Biochemist: The target is a TerB family tellurite resistance protein from Chitinophagaceae, or possibly one domain of it: MNTEHHTLNNEQEASVAILFGCLQASGKPVSNRHVEHLSRMLLLSQKFAHHDLQPLAEKALPLLKAFGSRTVIEHSAPLITESFKETLFAMVCELMTGDGELNEAESEIVGLTALYLGVSIELMRIMLTTFIMRNRWNV

The starting minibinder is: MTIEEIRKIYEEYKKAFSEEQQETLENLLKSGNGNAILIYVILIYLQSDDDDDDLEEFLKEIFKVLKK

Predicted structure:
Amino acid sequence: MNTEHHTLNNEQEASVAILFGCLQASGKPVSNRHVEHLSRMLLLSQKFAHHDLQPLAEKALPLLKAFGSRTVIEHSAPLITESFKETLFAMVCELMTGDGELNEAESEIVGLTALYLGVSIELMRIMLTTFIMRNRWNV
Amino acid sequence: MTIEEIRKIYEEYKKAFSEEQQETLENLLKSGNGNAILIYVILIYLQSDDDDDDLEEFLKEIFKVLKK
């Protein structure tokens, strides 16, 4: 994806684009819990400590609208450093399992995200199982 | 204040939202979390058709308020 007008320049921008892309693709109605959860997750992460959400989201939004979640996730993943890829994927798993379940659309986008981030199937299964157990009482 | 500015913009655009969406936004406004409001509106905009001019305008106003 060569976006002459919209360029993701750093890991934080790419991370936000991936997170929004996964939520876009989930197929579930957007709820209060999802948005407060993402807001808190970013607020508490040292990786985002010096970054406001507004400019990150402002860069990600037109890309997601123009190209869709799959394309944006594919092209954002190379910007994620090796040391952060598993953490970001865990954040994706936490969000996608937020209601204690994983539907078909969520399974597909999680699997795709694992592929593009280079996260093994074995680690993906561990994370999903853990977060399903963690999150089943959120609803 | 930022949250009061967002509330004023919301009241102007209220009819662009479904009853469920209005309830969610009003709860988020009570919580005072501007980033959560931004995330919510971005997500419903991404899940909508490309032609939702009212949502796009609302987002632009929210971005403007949060930039300061």

Structural biologist: Every structure and effect on binding here comes from prediction rather than laboratory measurement.

Biochemist: The first step changes the binder's isoleucine 39 to leucine. Ile39, in helix 3, packs against the target's Phe20, Val35, Leu38, Ser39 and Leu53. Does this make the binder less effective in the predictions?

Structural biologist: Yes, far less effective. Leucine reaches the same residues, but the binder's helix 2 loses contacts with the target's Asn32 and Glu36. Perhaps this mostly hydrophobic patch fits isoleucine's branching better.

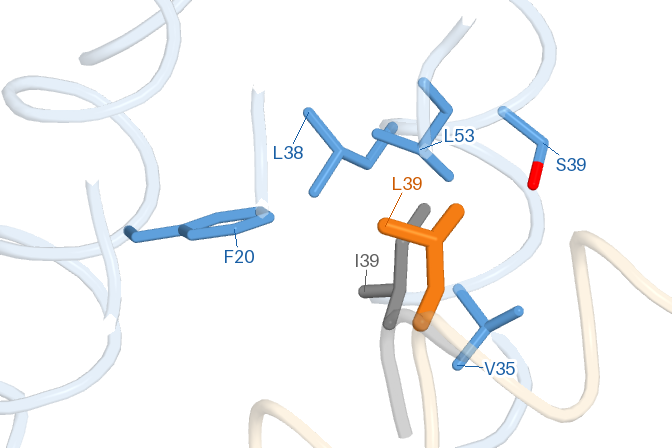
Isoleucine 39 to leucine beside the target's Phe20, Val35, Leu38, Ser39 and Leu53, with the old side chain gray, the new one orange and target residues blue. In every panel, a dashed line is a polar contact in that particular model; the description keeps to bonds found in a majority of the models.

Biochemist: Next come asparagine 27 to aspartate and leucine 46 to phenylalanine. Asn27 grazes the target's Asn32, while Leu46, in helix 3, rests on its Gln24, Leu61 and Leu64. Is affinity expected to increase?

Structural biologist: No, a large decrease is expected, and no reliable pose emerges. The ring may be too bulky, but this step cannot separate the changes.

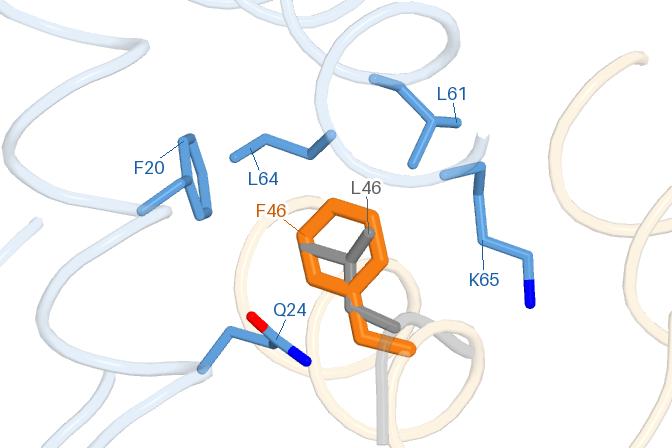
Leucine 46 to phenylalanine, with the target's Phe20, Gln24, Leu61, Leu64 and Lys65.

Biochemist: Leu66, in the binder's helix 4, touches the target's Gln54. With leucine 66 to methionine, is binding predicted to be tighter than for the running best?

Structural biologist: Yes, tighter, so this becomes the running best. Methionine also touches Gln54. Its flexible chain might settle there more comfortably, though the contacts don't explain the gain.

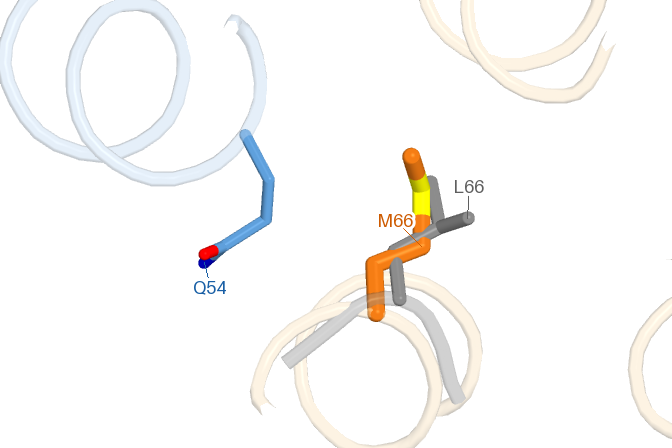
Leucine 66 to methionine, with the target's Gln54.

Biochemist: Now tyrosine 45 to aspartate, with leucine 46 to threonine. Both old residues pack on the target's Leu61 and Lys65. Tyr45 also makes a backbone hydrogen bond to Lys65, and Leu46 reaches Gln24 and Leu64. Does predicted binding suffer?

Structural biologist: Yes, greatly, and the model cannot place the binder with confidence. Smaller, more polar side chains probably cover the target's leucines poorly, though either change could be responsible.

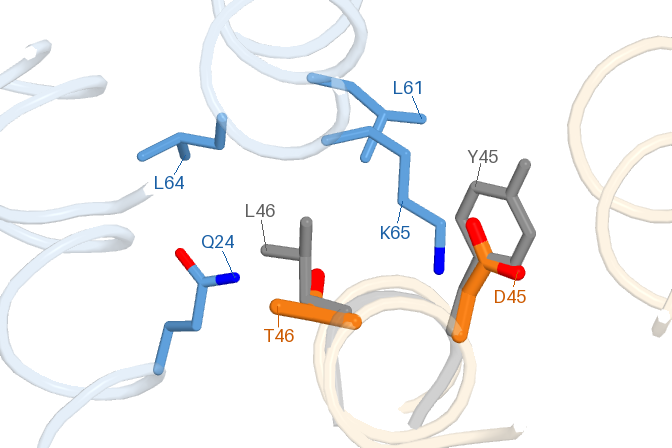
Tyrosine 45 to aspartate and leucine 46 to threonine, overlaid on the earlier pose with the target's Gln24, Leu61, Leu64 and Lys65.

Biochemist: Leu43, in the binder's helix 3, sits against the target's Phe20, Leu23 and Val30. Should we expect higher affinity from leucine 43 to lysine?

Structural biologist: No, expect much lower affinity, with no dependable pose. Burying a charge among those hydrophobic residues is probably costly.

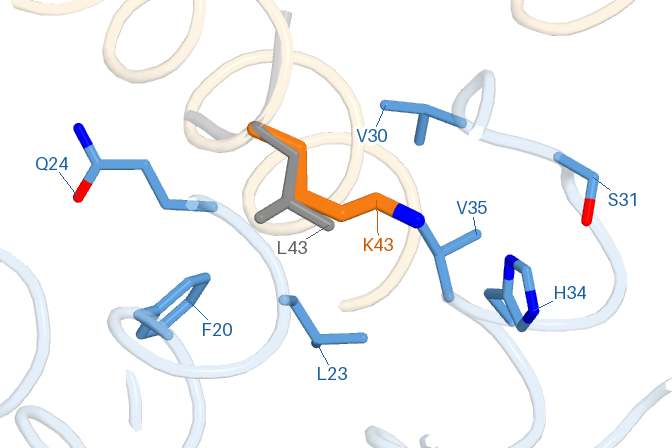
Leucine 43 to lysine, overlaid on the earlier pose near the target's Phe20, Leu23 and Val30.

Biochemist: Ala36, in the same helix, contacts the target's Val35 and Glu36. Does alanine 36 to lysine give tighter modelled binding than the running best?

Structural biologist: Yes, tighter, and it carries forward. Lysine keeps both contacts, reaches the target's Ser39 and forms a salt bridge with its Glu36. That charge pairing plausibly explains the gain, even as the binder's Leu28 loses its contacts.

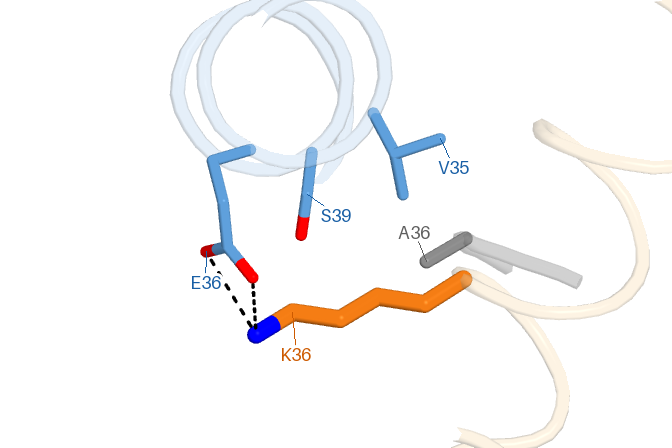
Alanine 36 to lysine, with the target's Val35, Glu36 and Ser39.

Biochemist: What about isoleucine 42 to glycine, with tyrosine 45 to tryptophan? Ile42 packs on the target's Phe20 and Leu61, and Tyr45 on its Leu61 and Lys65. Is the binder predicted to be less effective?

Structural biologist: No, more effective, and both changes join the running best. Gly42 only brushes Leu61, while Trp45 keeps tyrosine's contacts and adds the target's Pro62. The binder's Ser48 gains another hydrogen bond to Lys65. The broader ring may cover more surface, and glycine may make room, but neither can take sole credit.

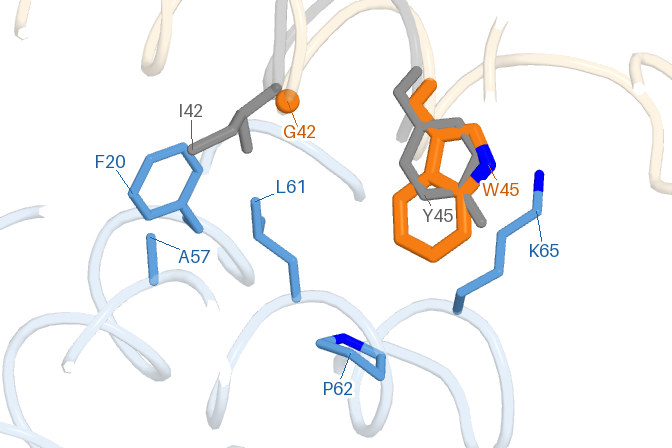
Isoleucine 42 to glycine and tyrosine 45 to tryptophan, with the target's Phe20, Ala57, Leu61, Pro62 and Lys65.

Biochemist: Asp49, in a binder loop, hardly reaches the target's Lys65. Is aspartate 49 to leucine expected to raise affinity?

Structural biologist: No, little change is expected, so aspartate stays. Leucine finds no lasting partner, suggesting this position lies outside the interface.

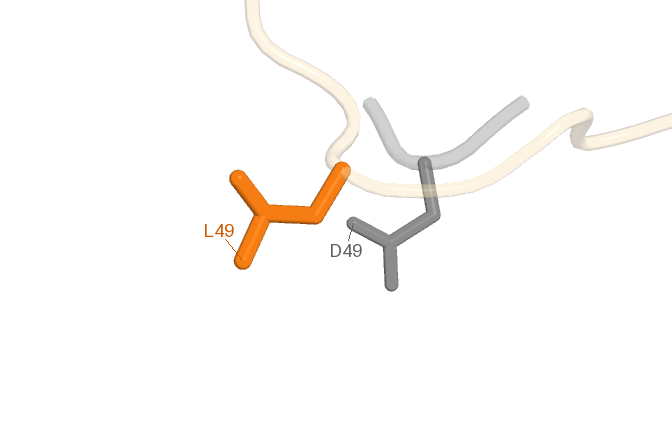
Aspartate 49 to leucine, with no target residue close enough to draw.

Biochemist: Thr24, in the binder's helix 2, now has no stable target contact. Does threonine 24 to isoleucine tighten predicted binding?

Structural biologist: No, it is about as tight, and we keep threonine. Isoleucine makes no stable contact either, so it seems to have nothing to pack against.

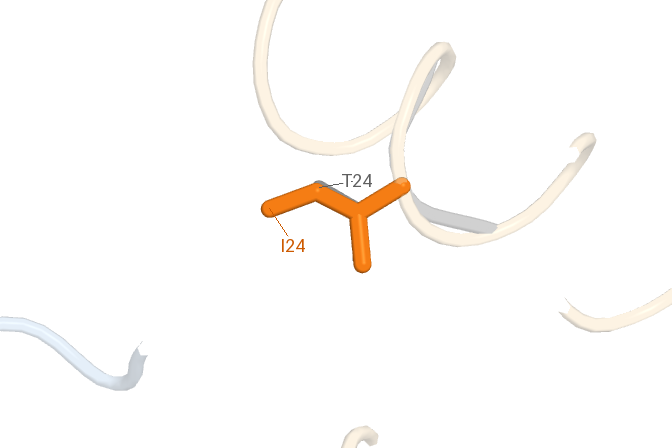
Threonine 24 to isoleucine, with no target residue within drawing range.

Biochemist: Phe63, in the binder's helix 4, lies on the target's Ala57 and Glu58. Does phenylalanine 63 to leucine weaken modelled binding?

Structural biologist: No, it is about equally effective, and the running best stands. Leucine touches the target's Met1, Gln54 and Glu58, with a backbone hydrogen bond to Gln54. An aromatic ring appears unnecessary here.

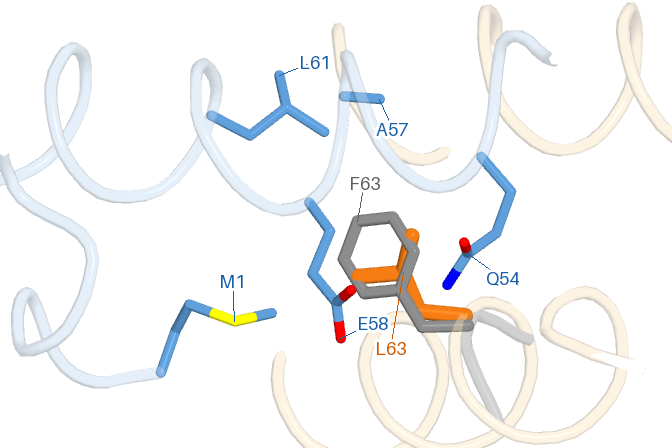
Phenylalanine 63 to leucine, with the target's Met1, Gln54, Ala57, Glu58 and Leu61.

Biochemist: Back to the binder's Leu43, against the target's Phe20, Leu23 and Val30. Is leucine 43 to alanine expected to increase affinity?

Structural biologist: No, essentially no change is expected, and leucine remains. Alanine still touches Phe20 and Val30, while the binder's Leu46 and Gln47 gain hydrogen bonds. Lysine's trouble was therefore probably its charge or length, rather than the loss of leucine.

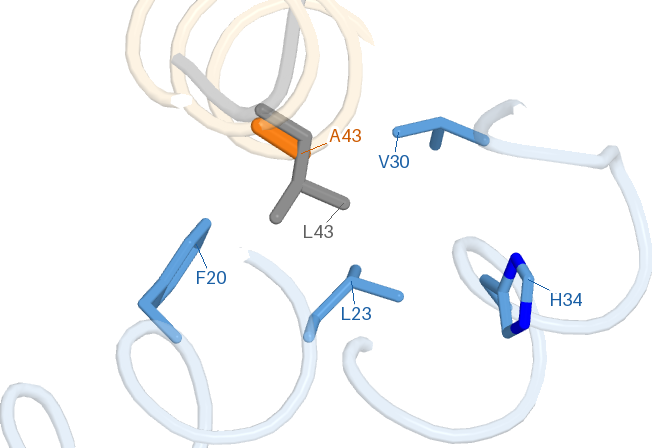
Leucine 43 to alanine, with the target's Phe20, Leu23, Val30 and His34.

Biochemist: Next is threonine 24 to isoleucine, with lysine 67 to arginine. Thr24 has no steady partner, and Lys67, in helix 4, forms a salt bridge with the target's Glu58. Is the variant predicted to bind more tightly?

Structural biologist: No, about as tightly, so neither is kept. Ile24 skims the target's Val30, and arginine preserves the salt bridge. Either positive side chain seems to serve.

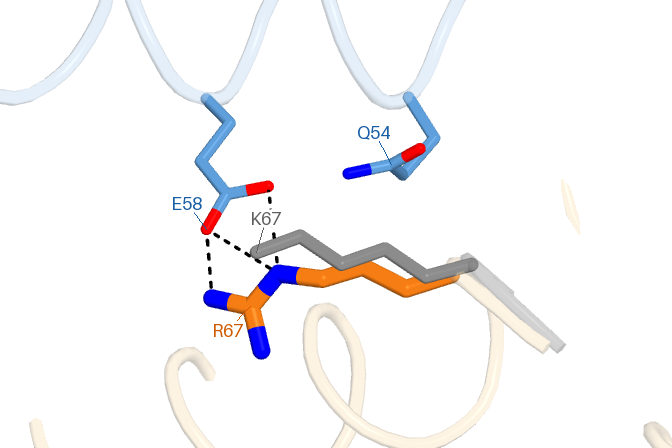
Lysine 67 to arginine, with the target's Gln54 and Glu58.

Biochemist: Now threonine 24 to isoleucine accompanies serine 48 to aspartate. Thr24 lacks stable contacts, while Ser48, in the loop, hydrogen-bonds to the target's Lys65, including through the backbone. Is the binder less effective in the model?

Structural biologist: No, about equally effective, and neither carries forward. Ile24 remains unpartnered. Asp48 keeps only the backbone bond, with no salt bridge, which suggests serine's other bond is dispensable.

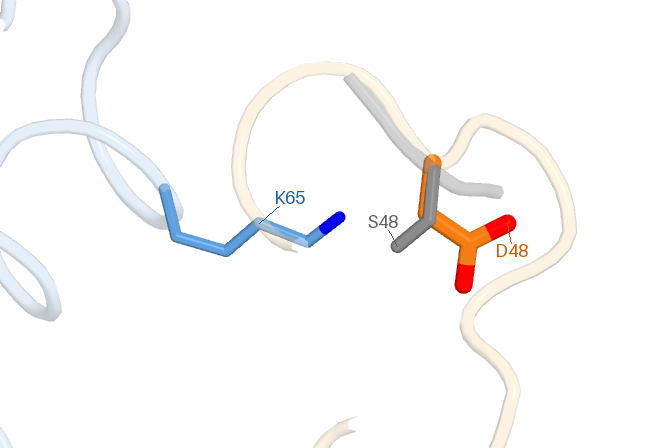
Serine 48 to aspartate, with the target's Lys65.

Biochemist: The binder's Ile44, in helix 3, touches the target's Val30. Is higher affinity expected from isoleucine 44 to valine?

Structural biologist: No, about the same is expected, so isoleucine stays. Valine still reaches Val30, apparently without needing the extra carbon.

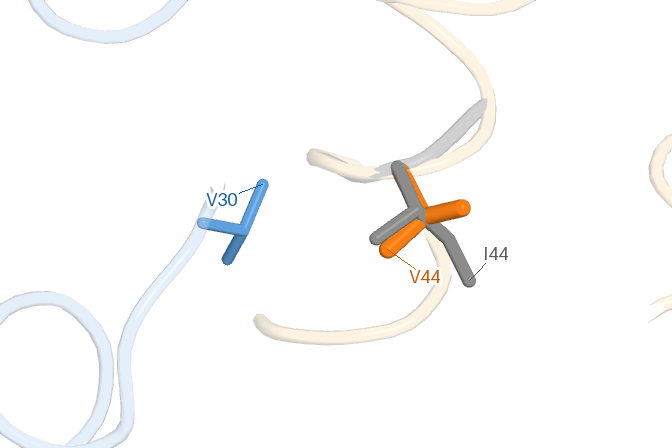
Isoleucine 44 to valine, with the target's Val30.

Biochemist: The binder's Gln47 hydrogen-bonds to the backbone of Lys28 in a target loop. Does glutamine 47 to lysine bind more tightly than the running best in the prediction?

Structural biologist: No, about as tightly, and we keep glutamine. Lysine bonds to the target's backbone at Leu23 and Lys28 and packs on Val30. Both side chains donate hydrogen bonds, which may be what matters.

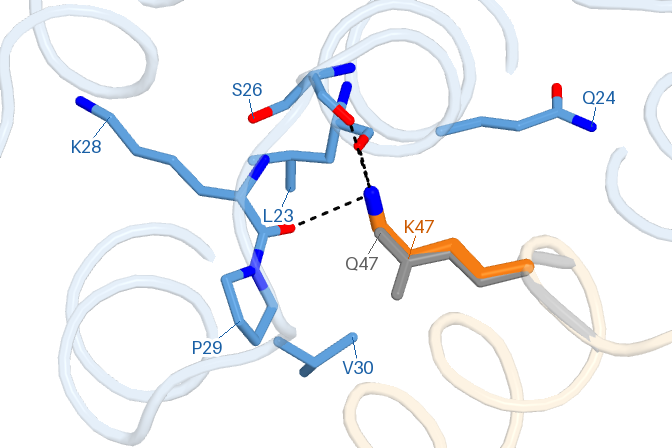
Glutamine 47 to lysine, near the target's Leu23, Lys28 and Val30.

Biochemist: The binder's Trp45 covers the target's Leu61, Pro62 and Lys65, with a backbone hydrogen bond to Lys65. Does tryptophan 45 to glycine reduce predicted binding?

Structural biologist: Yes, it does, so tryptophan stays. Glycine keeps the backbone bond but loses the packing. The ring seems to contribute, though this doesn't show that tryptophan alone beats tyrosine.

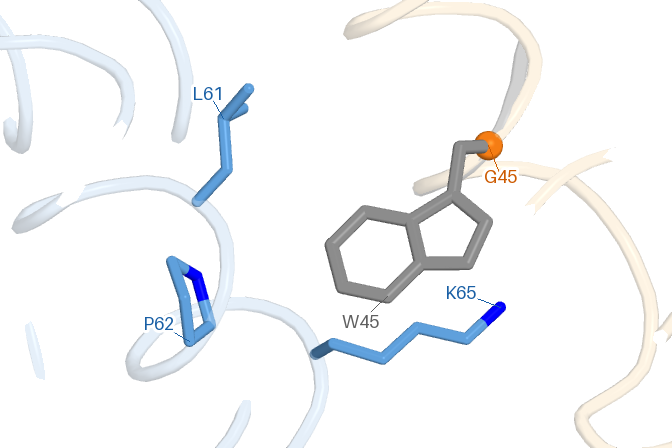
Tryptophan 45 to glycine, with the target's Leu61, Pro62 and Lys65.

Biochemist: The binder's Leu46 now contacts the target's Phe20, Gln24, Leu61, Leu64 and Lys65. Is leucine 46 to phenylalanine, on its own, expected to increase affinity?

Structural biologist: No, a large decrease is expected. Phenylalanine keeps the other contacts but loses Phe20 and Leu61, as though the ring cannot seat where leucine does. That could also account for the earlier loss alongside Asp27.

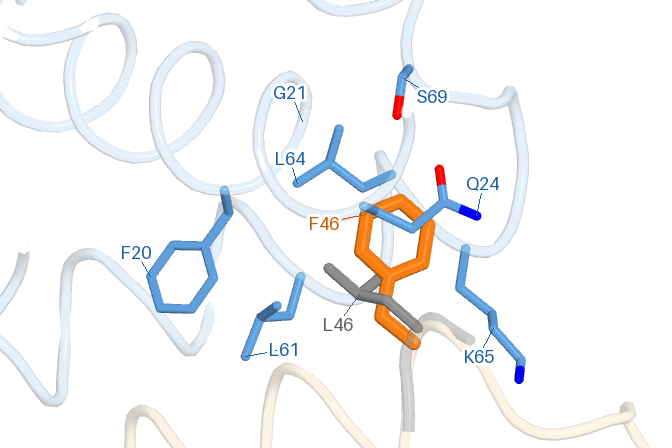
Leucine 46 to phenylalanine, near the target's Phe20, Gln24, Leu61, Leu64 and Lys65.

Biochemist: Asp50, in the binder's loop, forms a salt bridge with the target's Lys65. Does aspartate 50 to alanine give tighter computed binding?

Structural biologist: No, about as tight, so the running best holds. Alanine scarcely touches Lys65. The bridge may add little, or new contacts from the binder's Glu56 and Leu59 to the target's Met1 may compensate.

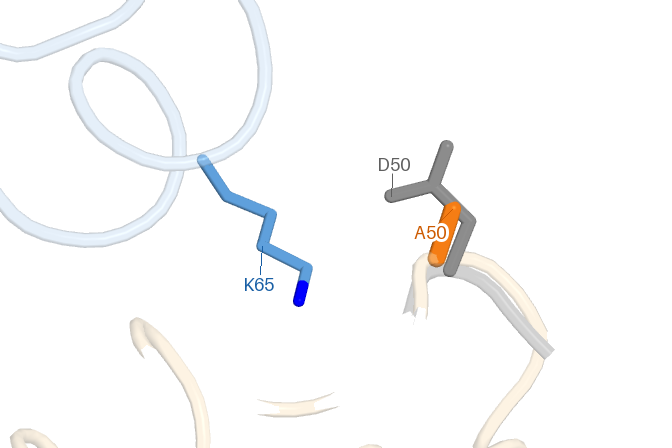
Aspartate 50 to alanine, with the target's Lys65.

Biochemist: The binder's Lys67 pairs with the target's Glu58. Does lysine 67 to phenylalanine make the binder less effective in the predictions?

Structural biologist: Yes, less effective. The ring packs on the target's Gln54, but the salt bridge is gone. Since arginine is tolerated, the positive charge probably matters.

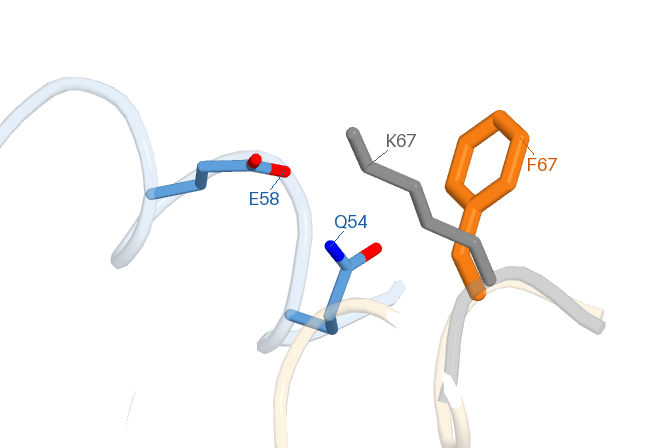
Lysine 67 to phenylalanine, with the target's Gln54 and Glu58.

Biochemist: Which design is best overall?

Structural biologist: The one carrying Lys36, Gly42, Trp45 and Met66. It has a confidently modelled interface and is predicted to bind far better than the start: MTIEEIRKIYEEYKKAFSEEQQETLENLLKSGNGNKILIYVGLIWLQSDDDDDDLEEFLKEIFKVMKK

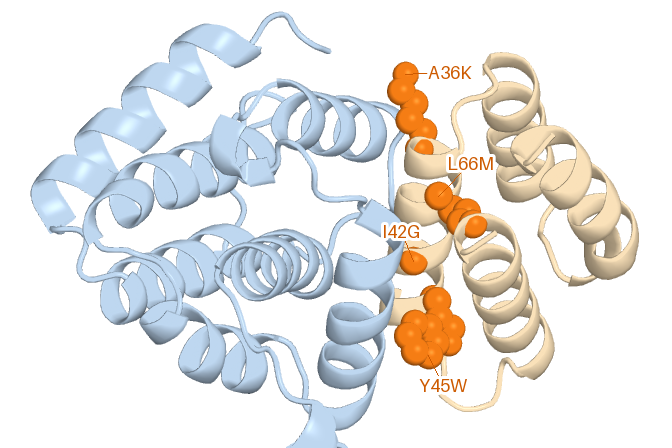
The whole final complex, with the target pale blue, the binder pale orange and side chains that differ from the start as orange spheres.

Biochemist: What does this target want from a binder?

Structural biologist: The predictions favor a hydrophobic face on binder helix 3. That means isoleucine at 39 and leucine at 46, both reaching the target's Phe20, and a large aromatic at 45 over its Leu61 and Pro62, here with glycine at 42. Position 43 accepts leucine or alanine. They also favor positive side chains at binder positions 36 and 67, facing the target's Glu36 and Glu58, and methionine at 66. Binder positions 24, 44, 47 to 50 and 63 tolerate the changes tried.

They disfavor leucine at 39, lysine at 43, phenylalanine at 46 or 67, removing the ring at 45, and making 45 and 46 small and polar together.